Nanobody substitutions against the molybdopterin synthase sulfur carrier subunit

The target is the molybdopterin synthase sulfur carrier subunit from Chloroflexota.

Target sequence: MGGIRVLDITVLYFAAYREQSGKTTEKFSLTEASILSDLIDTVLKSHPQIKCSKDRMVAAVNEEYQLHNYPLKNGDMVALIPPVSGGQINQE

Starting nanobody, numbered sequentially like the target: EVQLAESGGGLVEPGGSLRLSCAASGRTISRAIMGWGRQAPGKQRELVATILINGLTSYVDSVKGRFTISRDNAKNTVYLQMNSLKPEDTAVYYCNAQFVRRRGSIYNSWGQGTQVTVSS

Structure prediction before any mutation:
């Protein structure tokens, strides 16, 4: 258990990202002090078929949208959710 | 919880400009994706401009280069600068806020709208 501290992060893929990644959930281990940007880099490297530039990827940590400099904590749930794009509206 | 109040609509000649404002209350918009939709008579509402929490924007092709969305999180306000207006821009314009809900769904909130009429 010892000398290297890691963050265990669960990623949830929604809508097109679920189709493009081929997964509904995925676990990642990151070094302590990782930020959301580091996770997004890891996700995009693992799934090059995801059609989203890093700067436009919107992520929610524990059900709240966060900027990419957000510090992650062990056990965080990170949802990758494509935003509603022009011409289509979620009517809820 | 969030209430959105649009203003700045009106009657304008083709080629003219208007600036719409959307004042939000009840929730801060700093963690919301904001947008402007419009609804012409007999048509479904369409989202024409969005701005992400990091400030990056998207537009439908019909308004690119003419419309600019911006946000001022300190004032809890979103704007739409509309230039080179055309008769086909005639619609009720609605402010939109998108928040994350449980299980990754998006909750949309809409204002009451402001009429924009472009008429020669």
């Amino acid at each position: 258990m010892g000398g290297i501290r890691v963050l265990d992060i669960t990623v949830l893929y929604f809508a097109a990202y679920r189709e493009q990644s081929g997964k509904t959930t995925e676990k990642f281990s990151l070094t302590e002090a990782s930020i959301l940007s580091d996770l997004i880099d890891t996700v995009l490297k693992s799934h090059p078929q995801i059609k989203c530039s890093k700067d436009r990827m919107v992520a929610a940590v524990n059900e709240e949208y966060q900027l990419h400099n957000y510090p992650l904590k062990n056990g965080d749930m990170v949802a990758l959710i494509p935003p509603v794009s022009g011409g289509q509206i979620n009517q809820e | 919880e969030v209430q959105l109040a649009e203003s700045g609509g009106g009657l304008v000649e083709p080629g003219g400009s208007l600036r719409l404002s959307c004042a939000a209350s009840g929730r801060t918009i700093s963690r919301a994706i904001m947008g402007w939709g419009r609804q012409a008579p007999g048509k479904q509402r369409e989202l024409v401009a969005t701005i992400l929490i990091n400030g990056l924007t998207s537009y439908v092709d019909s308004v690119k280069g003419r419309f600019t969305i911006s946000r001022d999180n300190a004032k809890n306000t979103v704007y739409l600068q509309m230039n080179s207006l055309k008769p086909e821009d005639t619609a009720v314009y609605y402010c939109n806020a998108q928040f994350v809900r449980r299980r990754g769904s998006i909750y949309n909130s809409w204002g009451q709208g402001t009429q924009v009429t472009v008429s020669s």

Every structure here, and every gain, loss or tie, is a computed estimate rather than a measurement.

Mutant 1. How does T57I+Y107R, in the binder's CDR2 and CDR3, compare with the starting design, the first incumbent? Prediction: Predicted affinity is lower. Position 57 hydrogen-bonds to target R56 through its backbone, so isoleucine keeps that bond, and neither residue at 107 has a stable contact. Binder Q98 stops resting against target V84, but the contacts do not show which substitution is responsible.

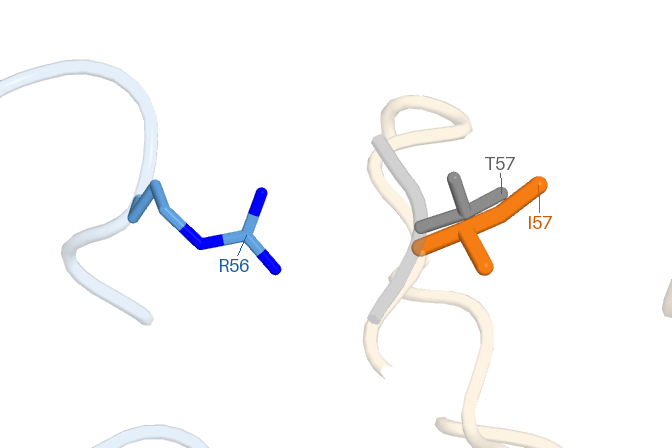
T57I beside target R56, with the old side chain in gray, the new one in orange and target residues in blue. The close-ups each come from a single predicted structure, whose polar contacts are dashed; the text counts only contacts that most of the models share.

Mutant 2. What follows from L56F+Q98M, in CDR2 and CDR3? Prediction: The mutant is far inferior by the score. Phenylalanine lies against target D55 and R56, as leucine did. Binder Q98 both touched target V84 and hydrogen-bonded to its backbone, whereas methionine only grazes target Y65. Losing that polar anchor may contribute, even though binder T50 now meets V84.

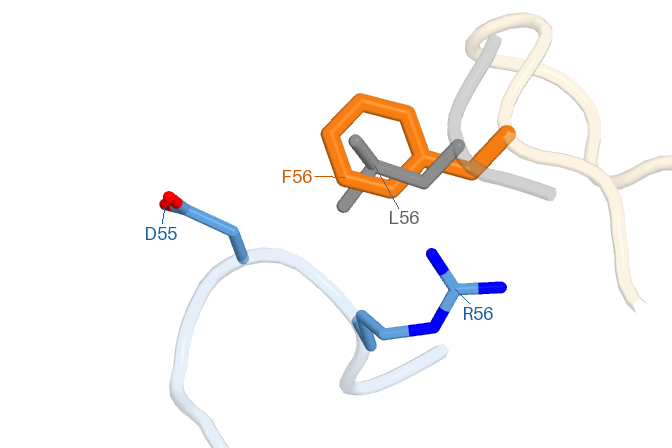
L56F with target D55 and R56.

Mutant 3. How does the binder fare with L52W in CDR2 and R102H in CDR3? Prediction: Predicted affinity is much lower. Binder L52 sat against target R56 and V58, while R102 only brushed target E63. The mutant cannot be placed reliably on the target, so its contacts are unknown. Tryptophan may be too bulky here, but its effect cannot be separated from the histidine's.

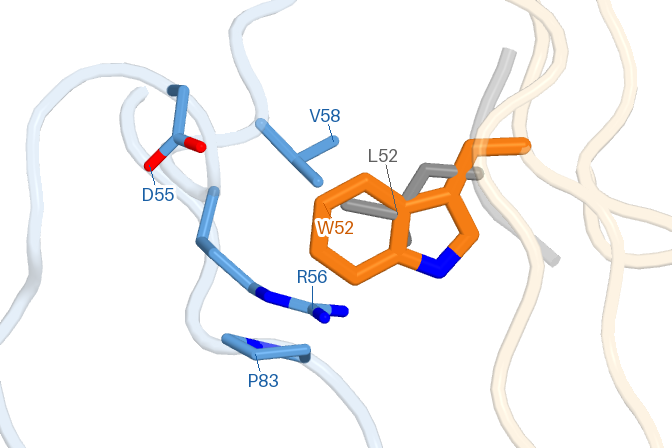
L52W with target D55, R56, V58 and P83.

Mutant 4. What is the effect of R31N+F99W, in CDR1 and CDR3? Prediction: This pair is inferior by the score. Binder R31 lay along target E64 and hydrogen-bonded to Q66 and the backbone of Y65. The shorter, neutral asparagine makes only a hydrogen bond to E64, so lost reach and charge are plausible causes. Tryptophan at 99 skims target Y65 just as phenylalanine did, and binder L52 loses contact with target R56.

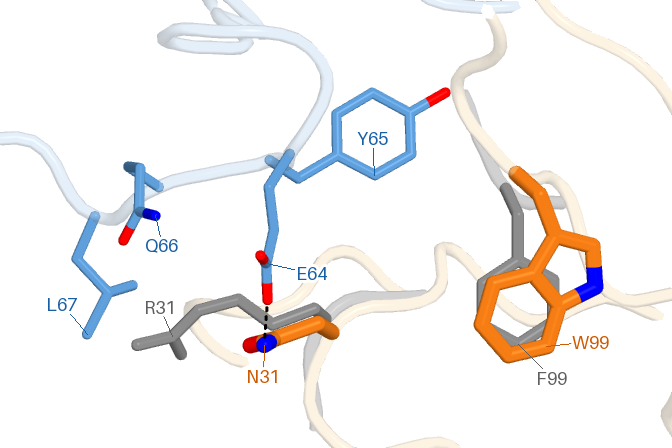
R31N+F99W with target E64, Y65, Q66 and L67.

Mutant 5. Where does S58W+Q98K, in CDR2 and CDR3, stand against the incumbent? Prediction: Its predicted affinity is lower. Tryptophan trades serine's hydrogen bond to target R56 for contact with target V84, which binder T50 also reaches. Lysine at 98, like methionine earlier, gives up the bond to the V84 backbone and has only slight contact with target Y65. The new nonpolar contacts apparently do not repay two lost hydrogen bonds.

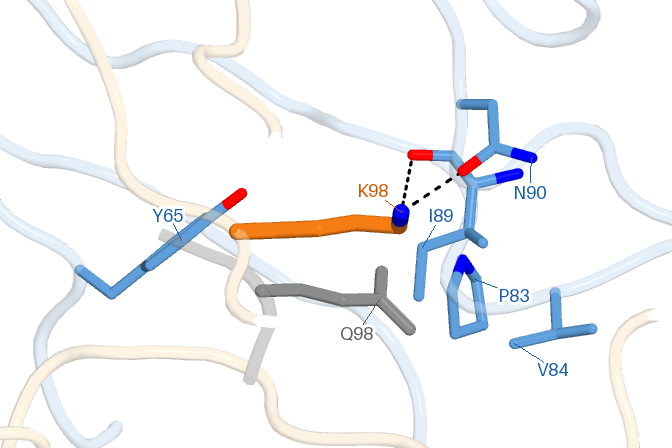
Q98K with target Y65, P83, V84, I89 and N90.

Mutant 6. What happens when L56F in CDR2 is paired with R102Y in CDR3? Prediction: The mutant is inferior by the score. Position 56 still meets target D55 and R56, and position 102 still only brushes target E63, so the contacts do not explain the decline. It is milder than with L56F+Q98M, which suggests that Q98M is more costly than R102Y.

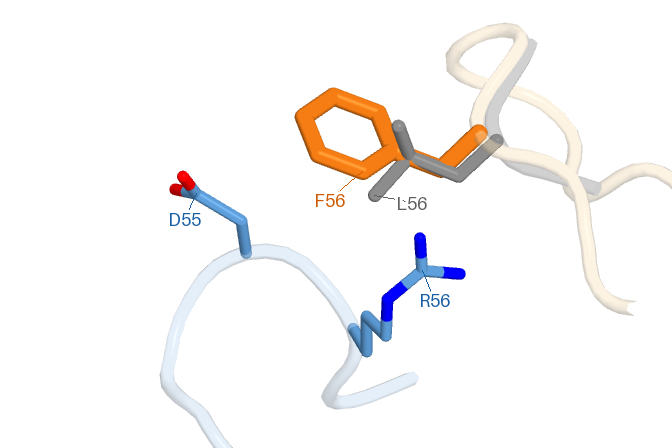
L56F beside target D55 and R56.

Mutant 7. How does I53L+R101G, in CDR2 and CDR3, compare? Prediction: Predicted affinity is higher, and this mutant becomes the incumbent. Leucine covers the same target loop residues as isoleucine: Y65, Q66 and L67. Position 101 stays peripheral, with its faint contact moving from target E92 to E63. Binder Q98 exchanges its packing against V84 for a hydrogen bond to target Y65, and the backbone of binder R103 now bonds to E63. Glycine's flexibility may let CDR3 settle differently, though neither substitution is tested alone.

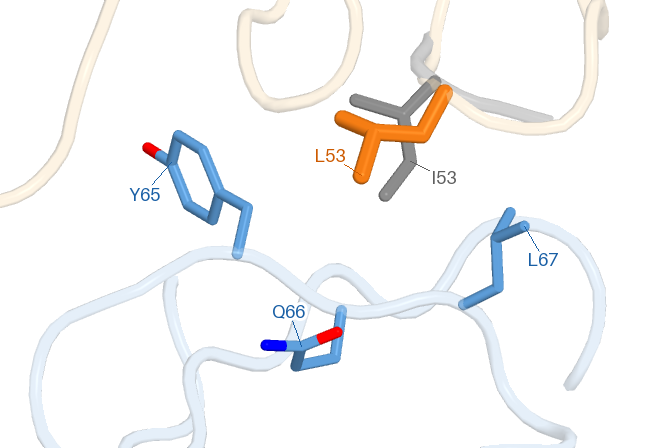
I53L with target Y65, Q66 and L67.

Mutant 8. What does L56S do by itself in CDR2? Prediction: It lowers predicted affinity. Leucine spanned target D55 and R56, both in a helix, whereas serine reaches only R56. Even charged residues offer nonpolar carbon atoms to lean against, and a small polar side chain probably covers too few of them.

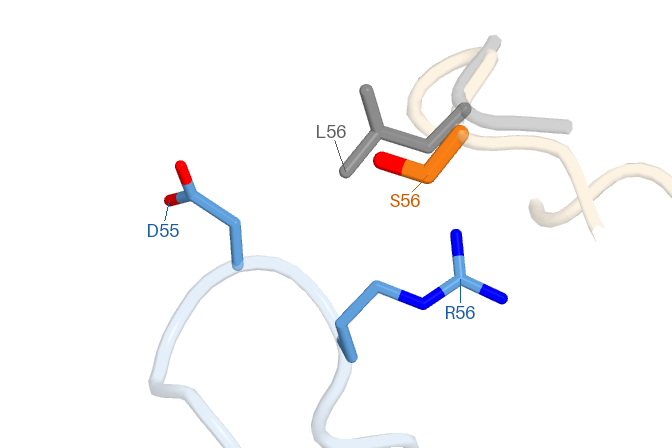
L56S with target D55 and R56.

Mutant 9. What is the outcome of L53Y alone, in CDR2? Prediction: The mutant is far inferior by the score. Tyrosine keeps leucine's contacts with target Y65, Q66 and L67, adds V58, and hydrogen-bonds to the backbones of A59 and Q66. Elsewhere, however, binder N54 loses its bond to the target D55 backbone, binder V100 leaves target I81, and binder R103 loses its bond to target E63. The larger ring seems to win local contacts by disturbing the fit of both CDR2 and CDR3.

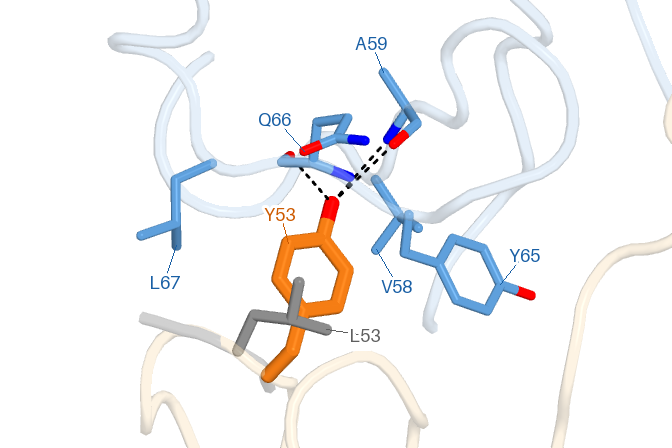
L53Y with target V58, A59, Y65, Q66 and L67.

Mutant 10. How does the CDR3 pair V100F+S105R fare? Prediction: It is superior by the score and takes over as incumbent. Valine touched target A60, E64, Y65 and I81. Phenylalanine keeps these and extends to F14, E63 and A79, while binder R102 loses its contact with E63. Position 105 has no lasting contact before or after. The likeliest explanation is that the ring fills a hydrophobic patch on the target's strands, although a contribution from S105R is not excluded.

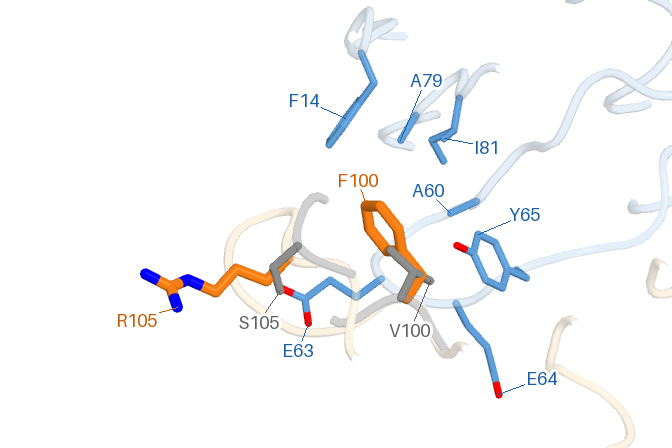
V100F+S105R with target F14, A60, E63, E64, Y65, A79 and I81.

Mutant 11. What comes of F100L+I106M, both in CDR3? Prediction: Predicted affinity is far lower. Leucine retains target A60, E63, Y65 and I81 but misses F14, E64 and A79, and binder Q98 loses its bond to Y65. Methionine at 106 settles against target V84, replacing isoleucine's marginal contacts. Binder R31 gains a salt bridge to E64 and binder L52 reaches target V58. These additions apparently cannot offset the poorer coverage at 100 and the lost bond.

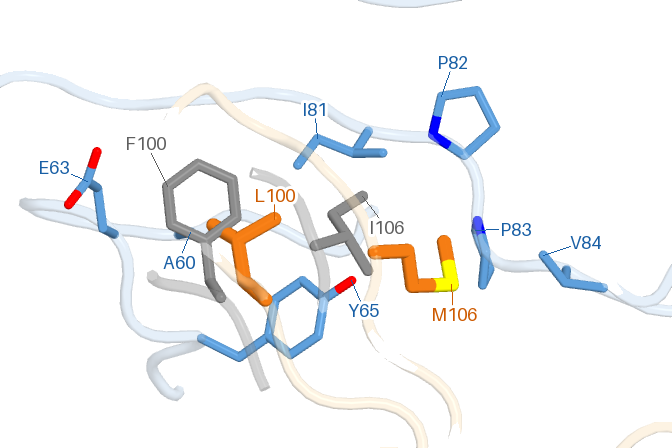
F100L+I106M with target A60, E63, Y65, I81 and V84.

Mutant 12. How does L52E+F100M, in CDR2 and CDR3, measure up? Prediction: By the score, it is greatly inferior. Glutamate turns leucine's packing against target R56 into a salt bridge, and binder S58 also bonds to R56, but binder N54 loses its bond to the target D55 backbone. Methionine at 100, like valine and leucine, falls short of target F14 and A79. That fits a preference for an aromatic ring, though the glutamate may share the blame.

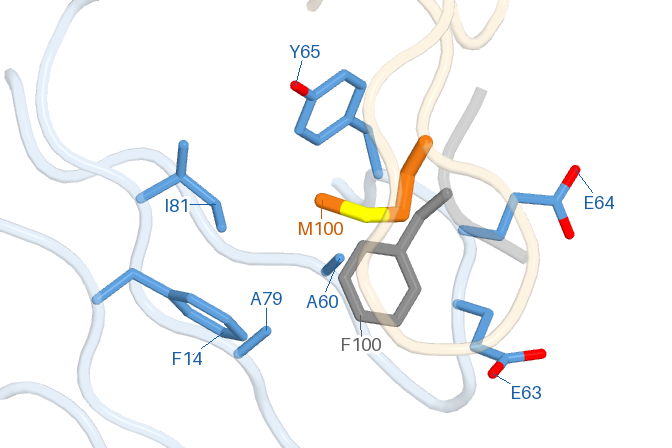
F100M with target F14, A60, E63, E64, Y65, A79 and I81.

Mutant 13. What does the single CDR3 substitution G104N do? Prediction: Predicted affinity is higher, making this the new incumbent. Glycine only grazed target F14, while asparagine rests against the nearby strand residue L12. The gain belongs to this substitution alone. It probably reflects added surface contact beside the patch covered by binder F100, since no new hydrogen bond appears.

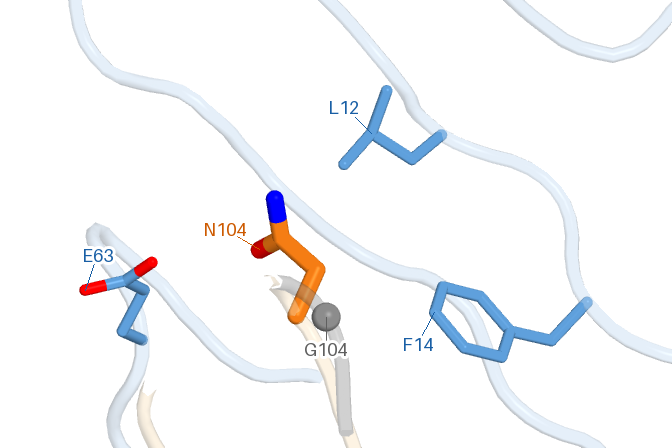
G104N with target L12, F14 and E63.

Mutant 14. What results from two acidic residues in CDR2, L52E+L56D? Prediction: The mutant is far inferior by the score. Both leucines lay against target R56. Aspartate at 56 forms a salt bridge with it but loses target D55, and glutamate at 52 keeps only glancing contacts. Binder N54 and T57 lose their bonds to D55 and R56, respectively, while binder T50 gains target V84. Acids are costly to strip of water and may be repelled by D55, which could outweigh the charge pairing.

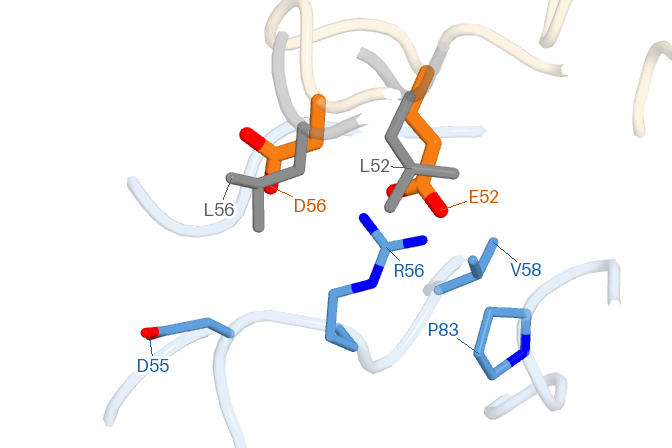
L52E+L56D with target D55, R56, V58 and P83.

Mutant 15. How does R103I+Y107G, within CDR3, compare with the incumbent? Prediction: Predicted affinity is much lower. The backbone bond from binder 103 to target E63 disappears, and position 107 remains without a stable contact. Binder L53 also loses target L67, Q98 its bond to target Y65, and F100 its contact with target F14. Such scattered losses suggest that one or both replaced residues help to hold CDR3 in shape.

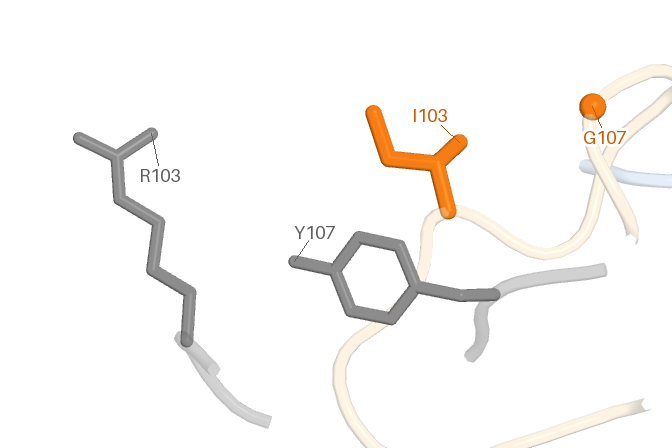
R103I+Y107G, with the old binder overlaid on the new pose and no target residue near enough to draw.

Mutant 16. What is the effect of L53Q+N108I, in CDR2 and CDR3? Prediction: This mutant is markedly inferior by the score. Glutamine keeps target Y65 but loses Q66 and L67. Isoleucine at 108 firms up a weak contact with target N90, and binder R31 gains a salt bridge to target E64. Taken with L53Y, this suggests that position 53 suits a medium-sized nonpolar side chain, although L53Q is not tested alone.

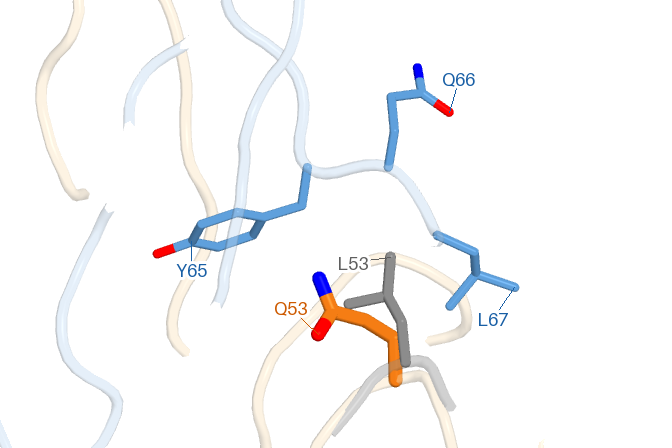
L53Q with target Y65, Q66 and L67.

Mutant 17. What does R31K do in CDR1? Prediction: Predicted affinity is essentially unchanged, and the incumbent stays. Lysine keeps arginine's contact with target E64 and its hydrogen bond to Q66, while trading packing against Q66 for a salt bridge to E64. Either long, positive side chain seems able to serve this loop.

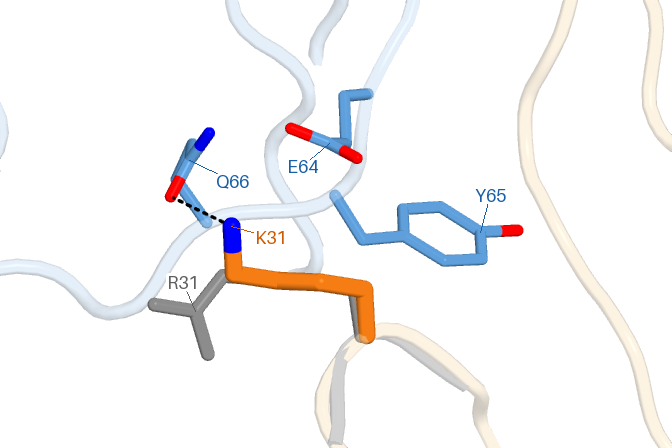
R31K with target E64, Y65 and Q66.

The best design overall is mutant 13, which carries I53L+V100F+R101G+G104N+S105R. Its predicted affinity is far higher than that of the starting nanobody, and its interface is modelled with confidence.

Final sequence: EVQLAESGGGLVEPGGSLRLSCAASGRTISRAIMGWGRQAPGKQRELVATILLNGLTSYVDSVKGRFTISRDNAKNTVYLQMNSLKPEDTAVYYCNAQFFGRRNRIYNSWGQGTQVTVSS

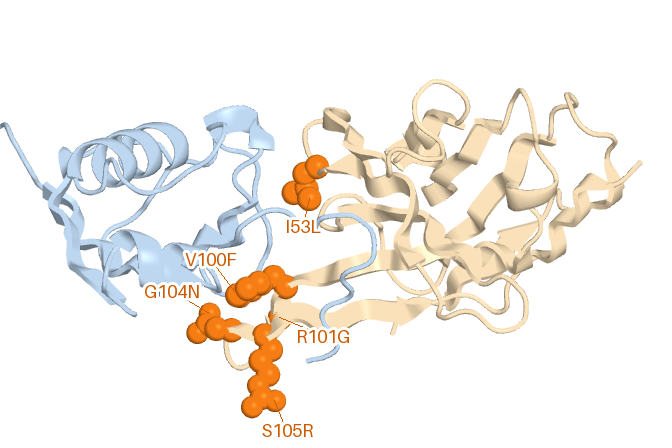
The whole final complex, with the target in pale blue, the binder in pale orange and side chains that differ from the start as orange spheres.

Against this target, the predictions favor an aromatic ring at binder position 100, spanning target F14, A60, A79 and I81, with asparagine at 104 reaching L12. Along the target's E63–L67 loop, they favor leucine at binder 53, arginine or lysine at 31, and glutamine at 98 to hydrogen-bond with Y65. At target D55 and R56, they favor leucines at binder 52 and 56, supported by hydrogen bonds from N54 and the T57 backbone. Binder I33 against target V58 and Y65, and framework residues L47, V60 and W110 against target G87, G86 and I89, complete the modelled interface but are never varied.

The predictions disfavor tyrosine at binder 53 and serine at 56. On the less direct evidence of paired substitutions, they also disfavor acids at 52 and 56, tryptophan at 52, glutamine at 53, aliphatic side chains at 100, and replacing Q98 or the R103 and Y107 pair. A new salt bridge or hydrogen bond is no assurance of higher predicted affinity, particularly when existing contacts are lost along the way.